User: The target is a lipocalin-like domain-containing protein from Hymenobacter: MKYLYTTSLLSAALLLTSCGKDSPQPEPQLQGRWHAVSNTAYNFSASGQLISQEETPDNSYYLVITPDSMHYRDIRDGNSWGSNAYTRQGQEISYGRARATIIELTDHTLSLRFQDTGRTPGMPYQEVEDHYSR

The starting nanobody, numbered sequentially, is: QVQLQESGGGLVQAGGSLRLSCAASGRLSGFNILGWYRQAPGKERELVATITSGGSTDYADSVRGRFTIARDNAKNTVYLQMNSLNPEDTAVYYCNALLVDGPFRVYDHYWGQGTQVTVSS

Predicted complex (target, then binder):
């Protein structure tokens, strides 16, 4: 029925109004200053079963992410704790001797989950997720 | 820079008990996972027991109920209490530590040199 659905000029008008709503939202920026909040240790058996998870508050530092490096600084005085280069492909980050996954990134929150790329198969292992705010 | 030093091994009669200790040195402020492993001649190294920083423990089925792992976080030391020993427990026992150091998330595994446990029948 061409008339019924080409008179979806209503639909075209709705599409025009919807286009404003469907406009891309600005993606949250990874770069910036992030205050540490806590970390969660996920403990796995050798076979990959989750044995436990343990969250520890930690607000002792802040993280400065530049286009190619992450810089760690003491919250009290800004003294450098060091830095590591990184590269990013999507939500995956190559970072020093570890791999990190962006679990959450909003305008105000960042969670990075680290994996041991050098772990020995057949041993229990841990993944640590760092939680940040800004 | 973590070094692990086992002690407490030796010769014991079947049915006896031993307590192994593993002391950490260097700049370790805590361990993420501590464990005991063992290797008998001609066999692969096997897990005996682990303990997490939060105190969660796991044991191989062959030692459950006879062995107890405990940690002293203030001393960076882990213990293995071994009761009701039998000749099949004869092995070199190794301490292992996983450190996920600081906010950099550097994953480091450390092994001790091993301590011999010999259980005579």
């Amino acid at each position: 029925m061409k008339y019924l659905y080409t008179t979806s000029l209503l639909s075209a008008a709705l599409l025009l109004t919807s286009c404003g709503k469907d406009s891309p939202q600005p993606e949250p920026q990874l770069q910036g200053r992030w205050h540490a909040v806590s970390n969660t240790a996920y403990n796995f058996s050798a076979s990959g079963q989750l044995i436990s998870q343990e969250e520890t508050p930690d607000n002792s530092y802040y993280l400065v992410i530049t286009p190619d490096s992450m810089h760690y600084r003491d919250i009290r005085d800004g003294n450098s704790w060091g830095s590591n280069a990184y590269t990013r492909q999507g939500q995956e980050i190559s970072y020093g001797r570890a791999r990190a996954t962006i679990i959450e990134l909003t305008d105000h929150t960042l969670s990075l989950r680290f994996q041991d790329t050098g772990r020995t198969p057949g041993m229990p292992y841990q993944e640590v997720e760092d939680h940040y705010s800004r | 820079q973590v070094q692990l030093q086992e002690s407490g091994g030796g010769l014991v009669q079947a049915g006896g008990s031993l307590r192994l200790s593993c002391a950490a040195s260097g700049r370790l402020s805590g361990f993420n996972i501590l464990g005991w492993y063992r290797q008998a001649p001609g066999k692969e190294r096997e897990l005996v027991a682990t303990i997490t920083s939060g105190g969660s423990t796991d044991y191989a089925d062959s030692v459950r109920g006879r062995f107890t792992i405990a940690r002293d976080n203030a001393k960076n030391t882990v213990y293995l209490q071994m009761n009701s020993l039998n000749p099949e427990d004869t092995a070199v026992y190794y301490c292992n530590a996983l450190l996920v150091d600081g906010p950099f998330r550097v994953y480091d595994h450390y092994w001790g040199q091993g301590t011999q446990v010999t259980v005579s029948s």

Expert: All structures and outcomes here come from computational prediction, not from an assay.

User: Were the binder to carry I33V/T52K/F104W, how would it fare?

Expert: Likely far worse than the start. Originally, I33 in CDR1 touches target Y125, T52 in CDR2 hydrogen-bonds to target E54, and F104 in CDR3 rests against target Y72, W81 and G82. The variant has no reliable placement, so the cause is unclear.

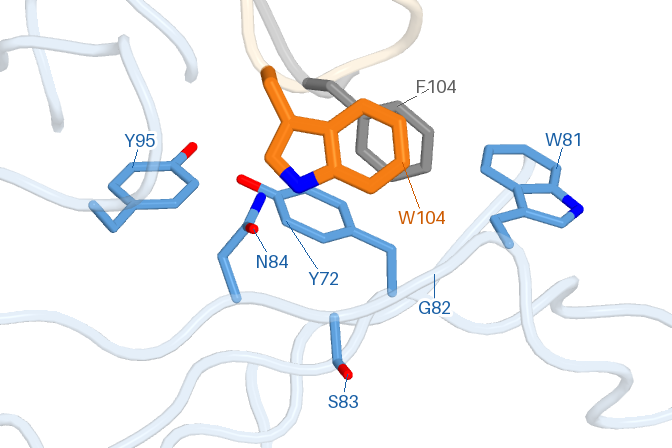
F104W near target Y72, W81 and G82, with the old side chain gray, the new orange and the target blue. Dashes in these pictures mark polar contacts in a single prediction; some don't hold up in repeat predictions, and the text doesn't count them.

User: Describe how S56G/Y107L binds compared with the start.

Expert: It is predicted to bind far more weakly. S56 in CDR2 only grazes the target, but Y107 in CDR3 hydrogen-bonds to the backbone of target F114, Q126 and V128. Leucine lacks both ring and hydroxyl, which may explain why no convincing complex forms.

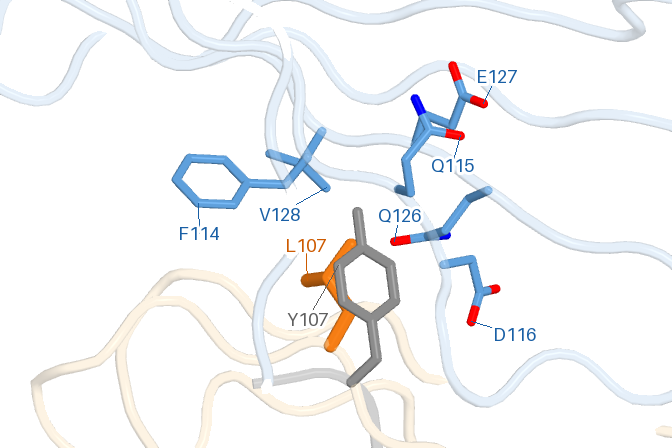
Y107L near target F114, Q126 and V128.

User: Does G30N/G102S/Y107F enhance binding?

Expert: Yes, in the prediction, and it becomes the best design so far. Binder positions 30 (CDR1) and 102 (CDR3) make no lasting contact before or after. F107 gives up the hydrogen bonds but lies against target F114, Q115, D116 and Q126, suggesting the ring matters more than the hydroxyl. No single swap can be credited.

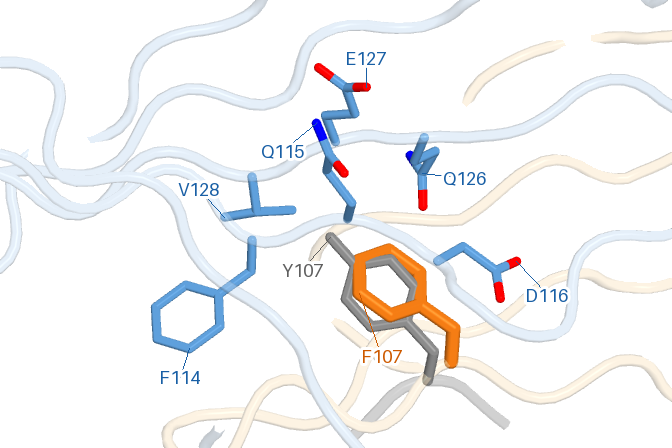
Y107F near target F114, Q115, D116 and Q126.

User: After N30D/G54W/L98G, does binding go down?

Expert: Yes, predicted binding drops sharply, with no trustworthy pose. Glycine removes the side chain that L98 in CDR3 sets against target Y125, while tryptophan may crowd CDR2 where G54 skims target E54. N30 has no stable contact to lose.

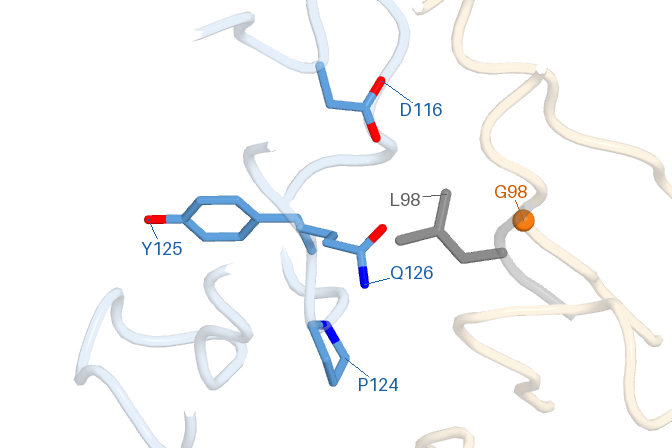
L98G near target P124 and Y125.

User: How would T57K/P103K fare?

Expert: Likely worse than the best design so far. Position 57 in CDR2 loses its faint touch on target I51. In CDR3, K103 trades proline's packing on target Y72 for a backbone hydrogen bond there and contact with target W81. Losing proline's rigidity may outweigh those additions.

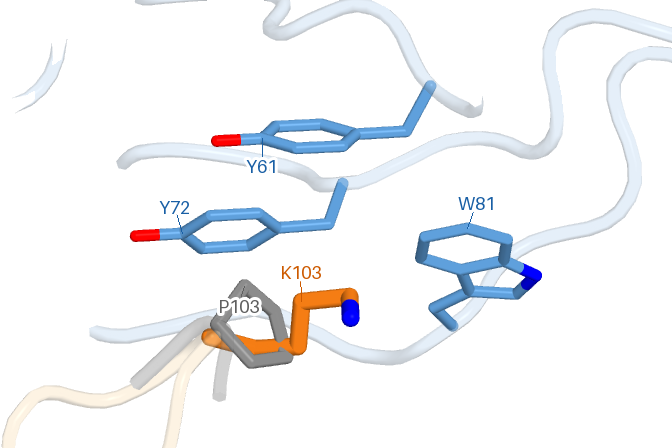
P103K near target Y61, Y72 and W81.

User: Describe how L98W/F104K/F107W binds.

Expert: Far more weakly, the prediction says. Binder W98 adds target P124 to Y125, and W107 adds target V128 and a hydrogen bond to Q126. Binder K104 keeps target Y72 and gains a backbone hydrogen bond to Y95, but leaves G82. A charge may suit this aromatic patch poorly, or the tryptophans may be too bulky.

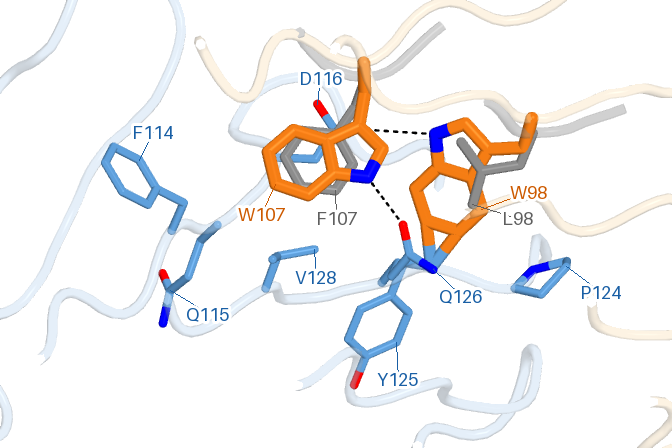
F107W and L98W near target F114, P124, Y125 and Q126.

User: Does P103E/R105Q/F107L enhance binding?

Expert: No, it greatly reduces predicted binding, leaving no dependable pose. These CDR3 swaps remove the proline on target Y72, the arginine's salt bridge with target D130 and the ring on target F114. Any of those losses could matter.

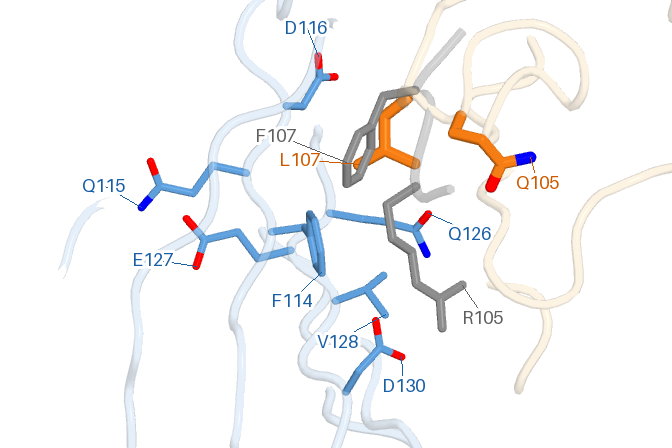
F107L and R105Q laid onto the earlier design's pose, near target F114, V128 and D130.

User: With F31Y/I33S/F107H, does binding fall?

Expert: Yes, steeply in the model. In CDR1, Y31 loses phenylalanine's contacts with target N39, A41 and V128, and S33 only brushes target Q126, where isoleucine packed against it and P124. Binder H107 hydrogen-bonds to the backbone of target Q115 and Q126, but these bonds apparently cannot replace the nonpolar packing.

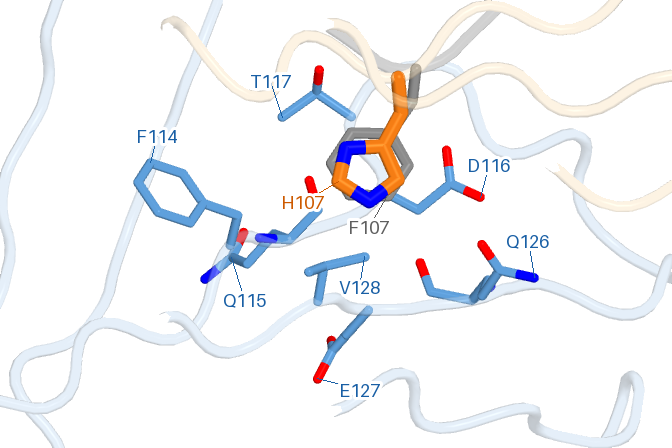
F107H near target F114, Q115, D116 and Q126.

User: Were the binder to carry F31L/T50P, how would it fare?

Expert: Likely better, and both swaps are kept. Binder L31 also gives up target N39, A41 and V128, so those contacts look dispensable. P50 in CDR2 sits against target P124, as threonine did. The contacts do not explain the gain.

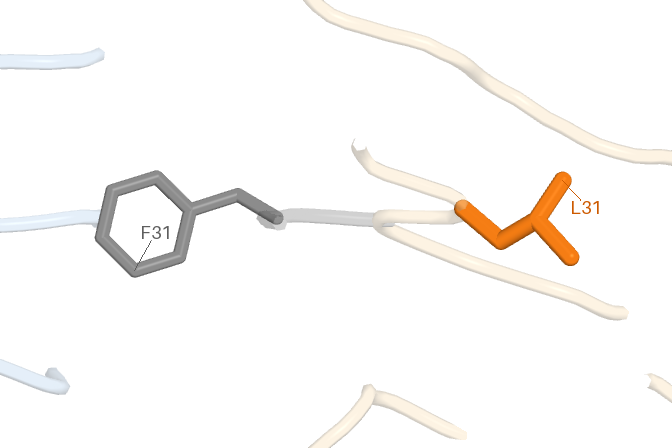
F31L, with the old binder laid onto the new pose and no target residue close enough to draw.

User: Describe how N30G/F107Y binds.

Expert: About as tightly as the best design so far, by prediction, so neither swap is kept. Binder position 30 still has no stable contact. Y107 leaves target F114 but regains hydrogen bonds to the backbone of Q126 and V128. Either ring seems to serve here.

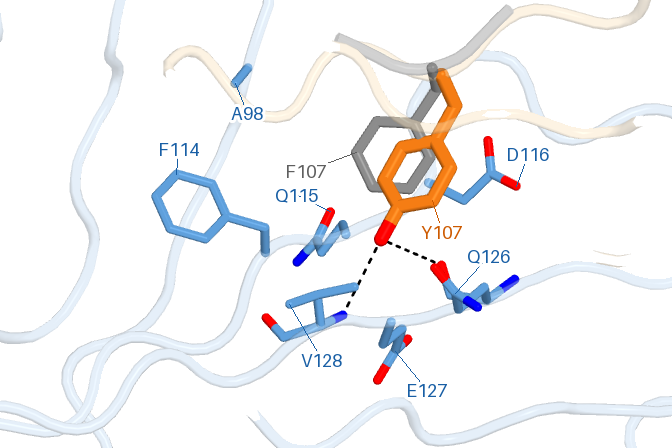
F107Y near target F114, Q126 and V128.

User: Does P50Y/F104H/F107Q enhance binding?

Expert: No, it reduces predicted binding. Binder Y50 keeps target P124, and H104 stays on target Y72 and G82 while hydrogen-bonding to Y95 and the W81 backbone. Binder Q107 bonds to the target's Q126 backbone but loses F114 and Q115. Again, polar bonds seem a poor substitute for phenylalanine's packing.

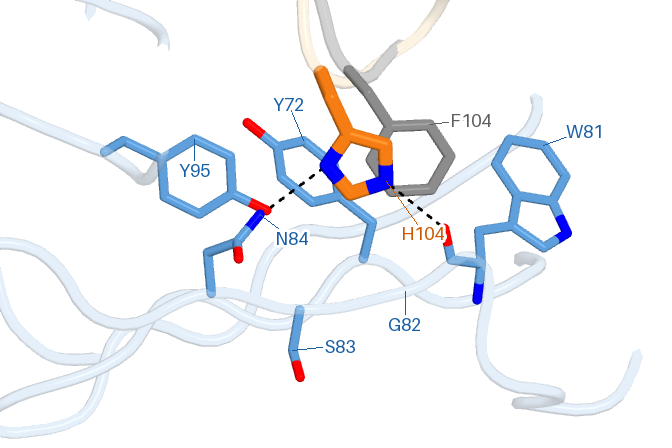
F104H near target Y72, W81, G82 and Y95.

User: After S56A/D101S/H109N, does binding go down?

Expert: No, predicted binding goes up, making this the best design so far. Binder A56 grazes target I51 and S52 as serine did, and position 101 in CDR3 still has no lasting contact. N109, also in CDR3, only skims target T120 and M123, while binder L98 moves from target Y125 onto M123 and P124. Replacing the larger histidine may make room, though that is not tested alone.

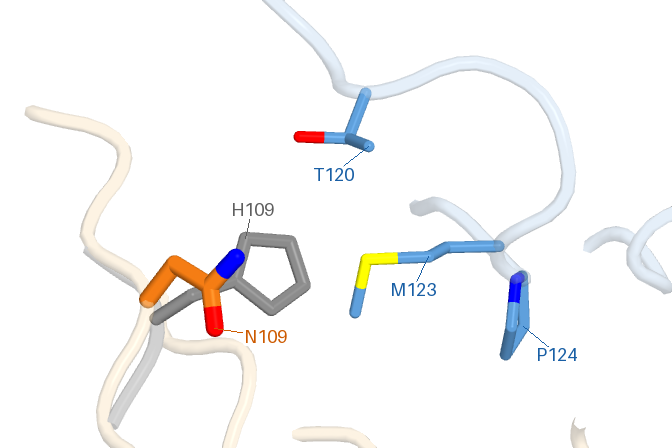
H109N near target T120, M123 and P124.

User: How would S53A/L99Y/R105D fare?

Expert: Likely worse. Position 53 in CDR2 still grazes target E54, and position 99 in CDR3 loses a faint contact with target Q126. Binder D105 keeps target F114 and V128 but puts a negative charge beside D130. Repulsion replacing a salt bridge is the most plausible cause.

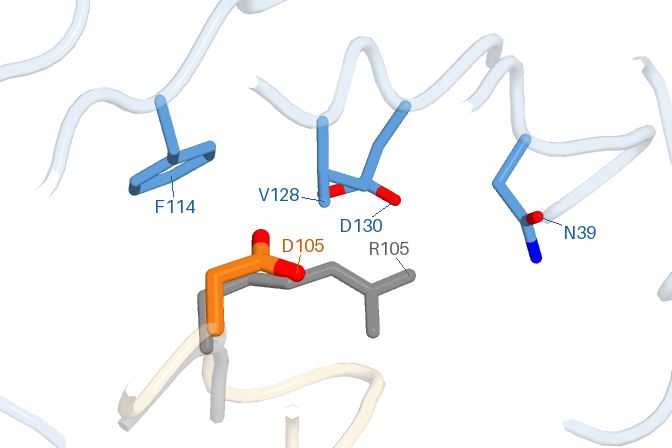
R105D near target F114, V128 and D130.

User: Describe how L31P/L98K/F107P binds.

Expert: It is expected to bind far more weakly, in a shifted pose. Binder P31 loses target V128, which L31 has come to touch, and P107 loses target A98, F114, Q115 and D116. Binder K98 abandons target M123 and P124 for a salt bridge with D116, which apparently cannot compensate.

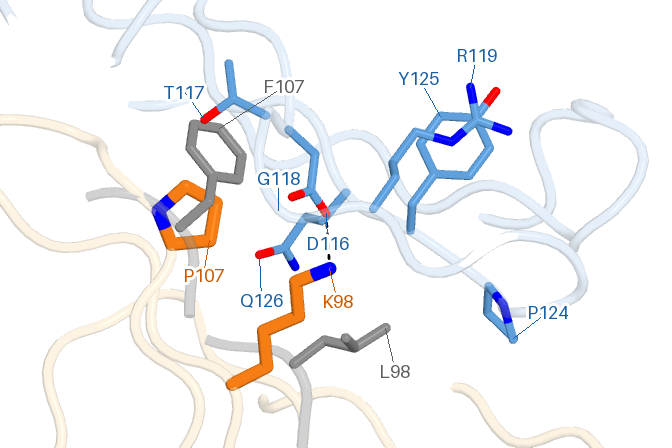
F107P and L98K near target D116, P124 and Q126.

User: Does L98F/N109D enhance binding?

Expert: No, predicted binding falls a long way. Binder F98 moves from target M123 and P124 to D116 and Q126. Binder D109 forms a salt bridge with target R97 but sits near the like-charged D116, and binder T52 loses its hydrogen bond to target E54. Poor ring fit and repulsion could both contribute.

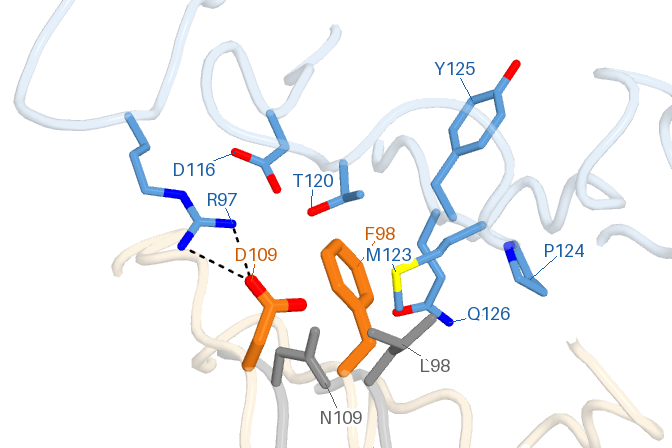
L98F and N109D near target R97, D116, M123 and Q126.

User: Which design is best overall?

Expert: The one combining G30N/G102S/Y107F, F31L/T50P and S56A/D101S/H109N. It has a confidently modelled interface and is predicted to bind far better than the start: QVQLQESGGGLVQAGGSLRLSCAASGRLSNLNILGWYRQAPGKERELVAPITSGGATDYADSVRGRFTIARDNAKNTVYLQMNSLNPEDTAVYYCNALLVSSPFRVFDNYWGQGTQVTVSS

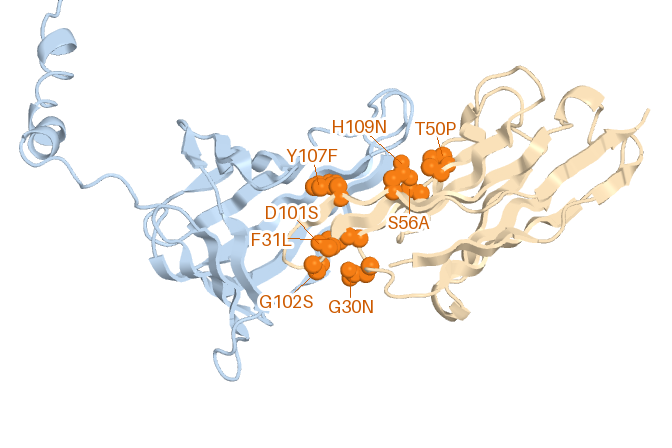
The final complex, with the target pale blue, the binder pale orange and the changed side chains as orange spheres.

User: What does this target want from a binder?

Expert: The predictions favor a CDR3 with proline at 103 and phenylalanine at 104 against the target's aromatic patch around Y72, arginine at 105 paired with target D130, and phenylalanine or tyrosine at 107 over target Q115 and D116. Leucine at binder 98 covers target M123 and P124, supported by binder I33, Y37, L47, P50 and W111. In CDR2, the small T52 and G54 hydrogen-bond to target E54.

They disfavor acidic side chains near target D130 or D116, changing the leucine at binder 98, and trading nonpolar packing for extra polar bonds. Every trial combines swaps, so each of these preferences is an inference.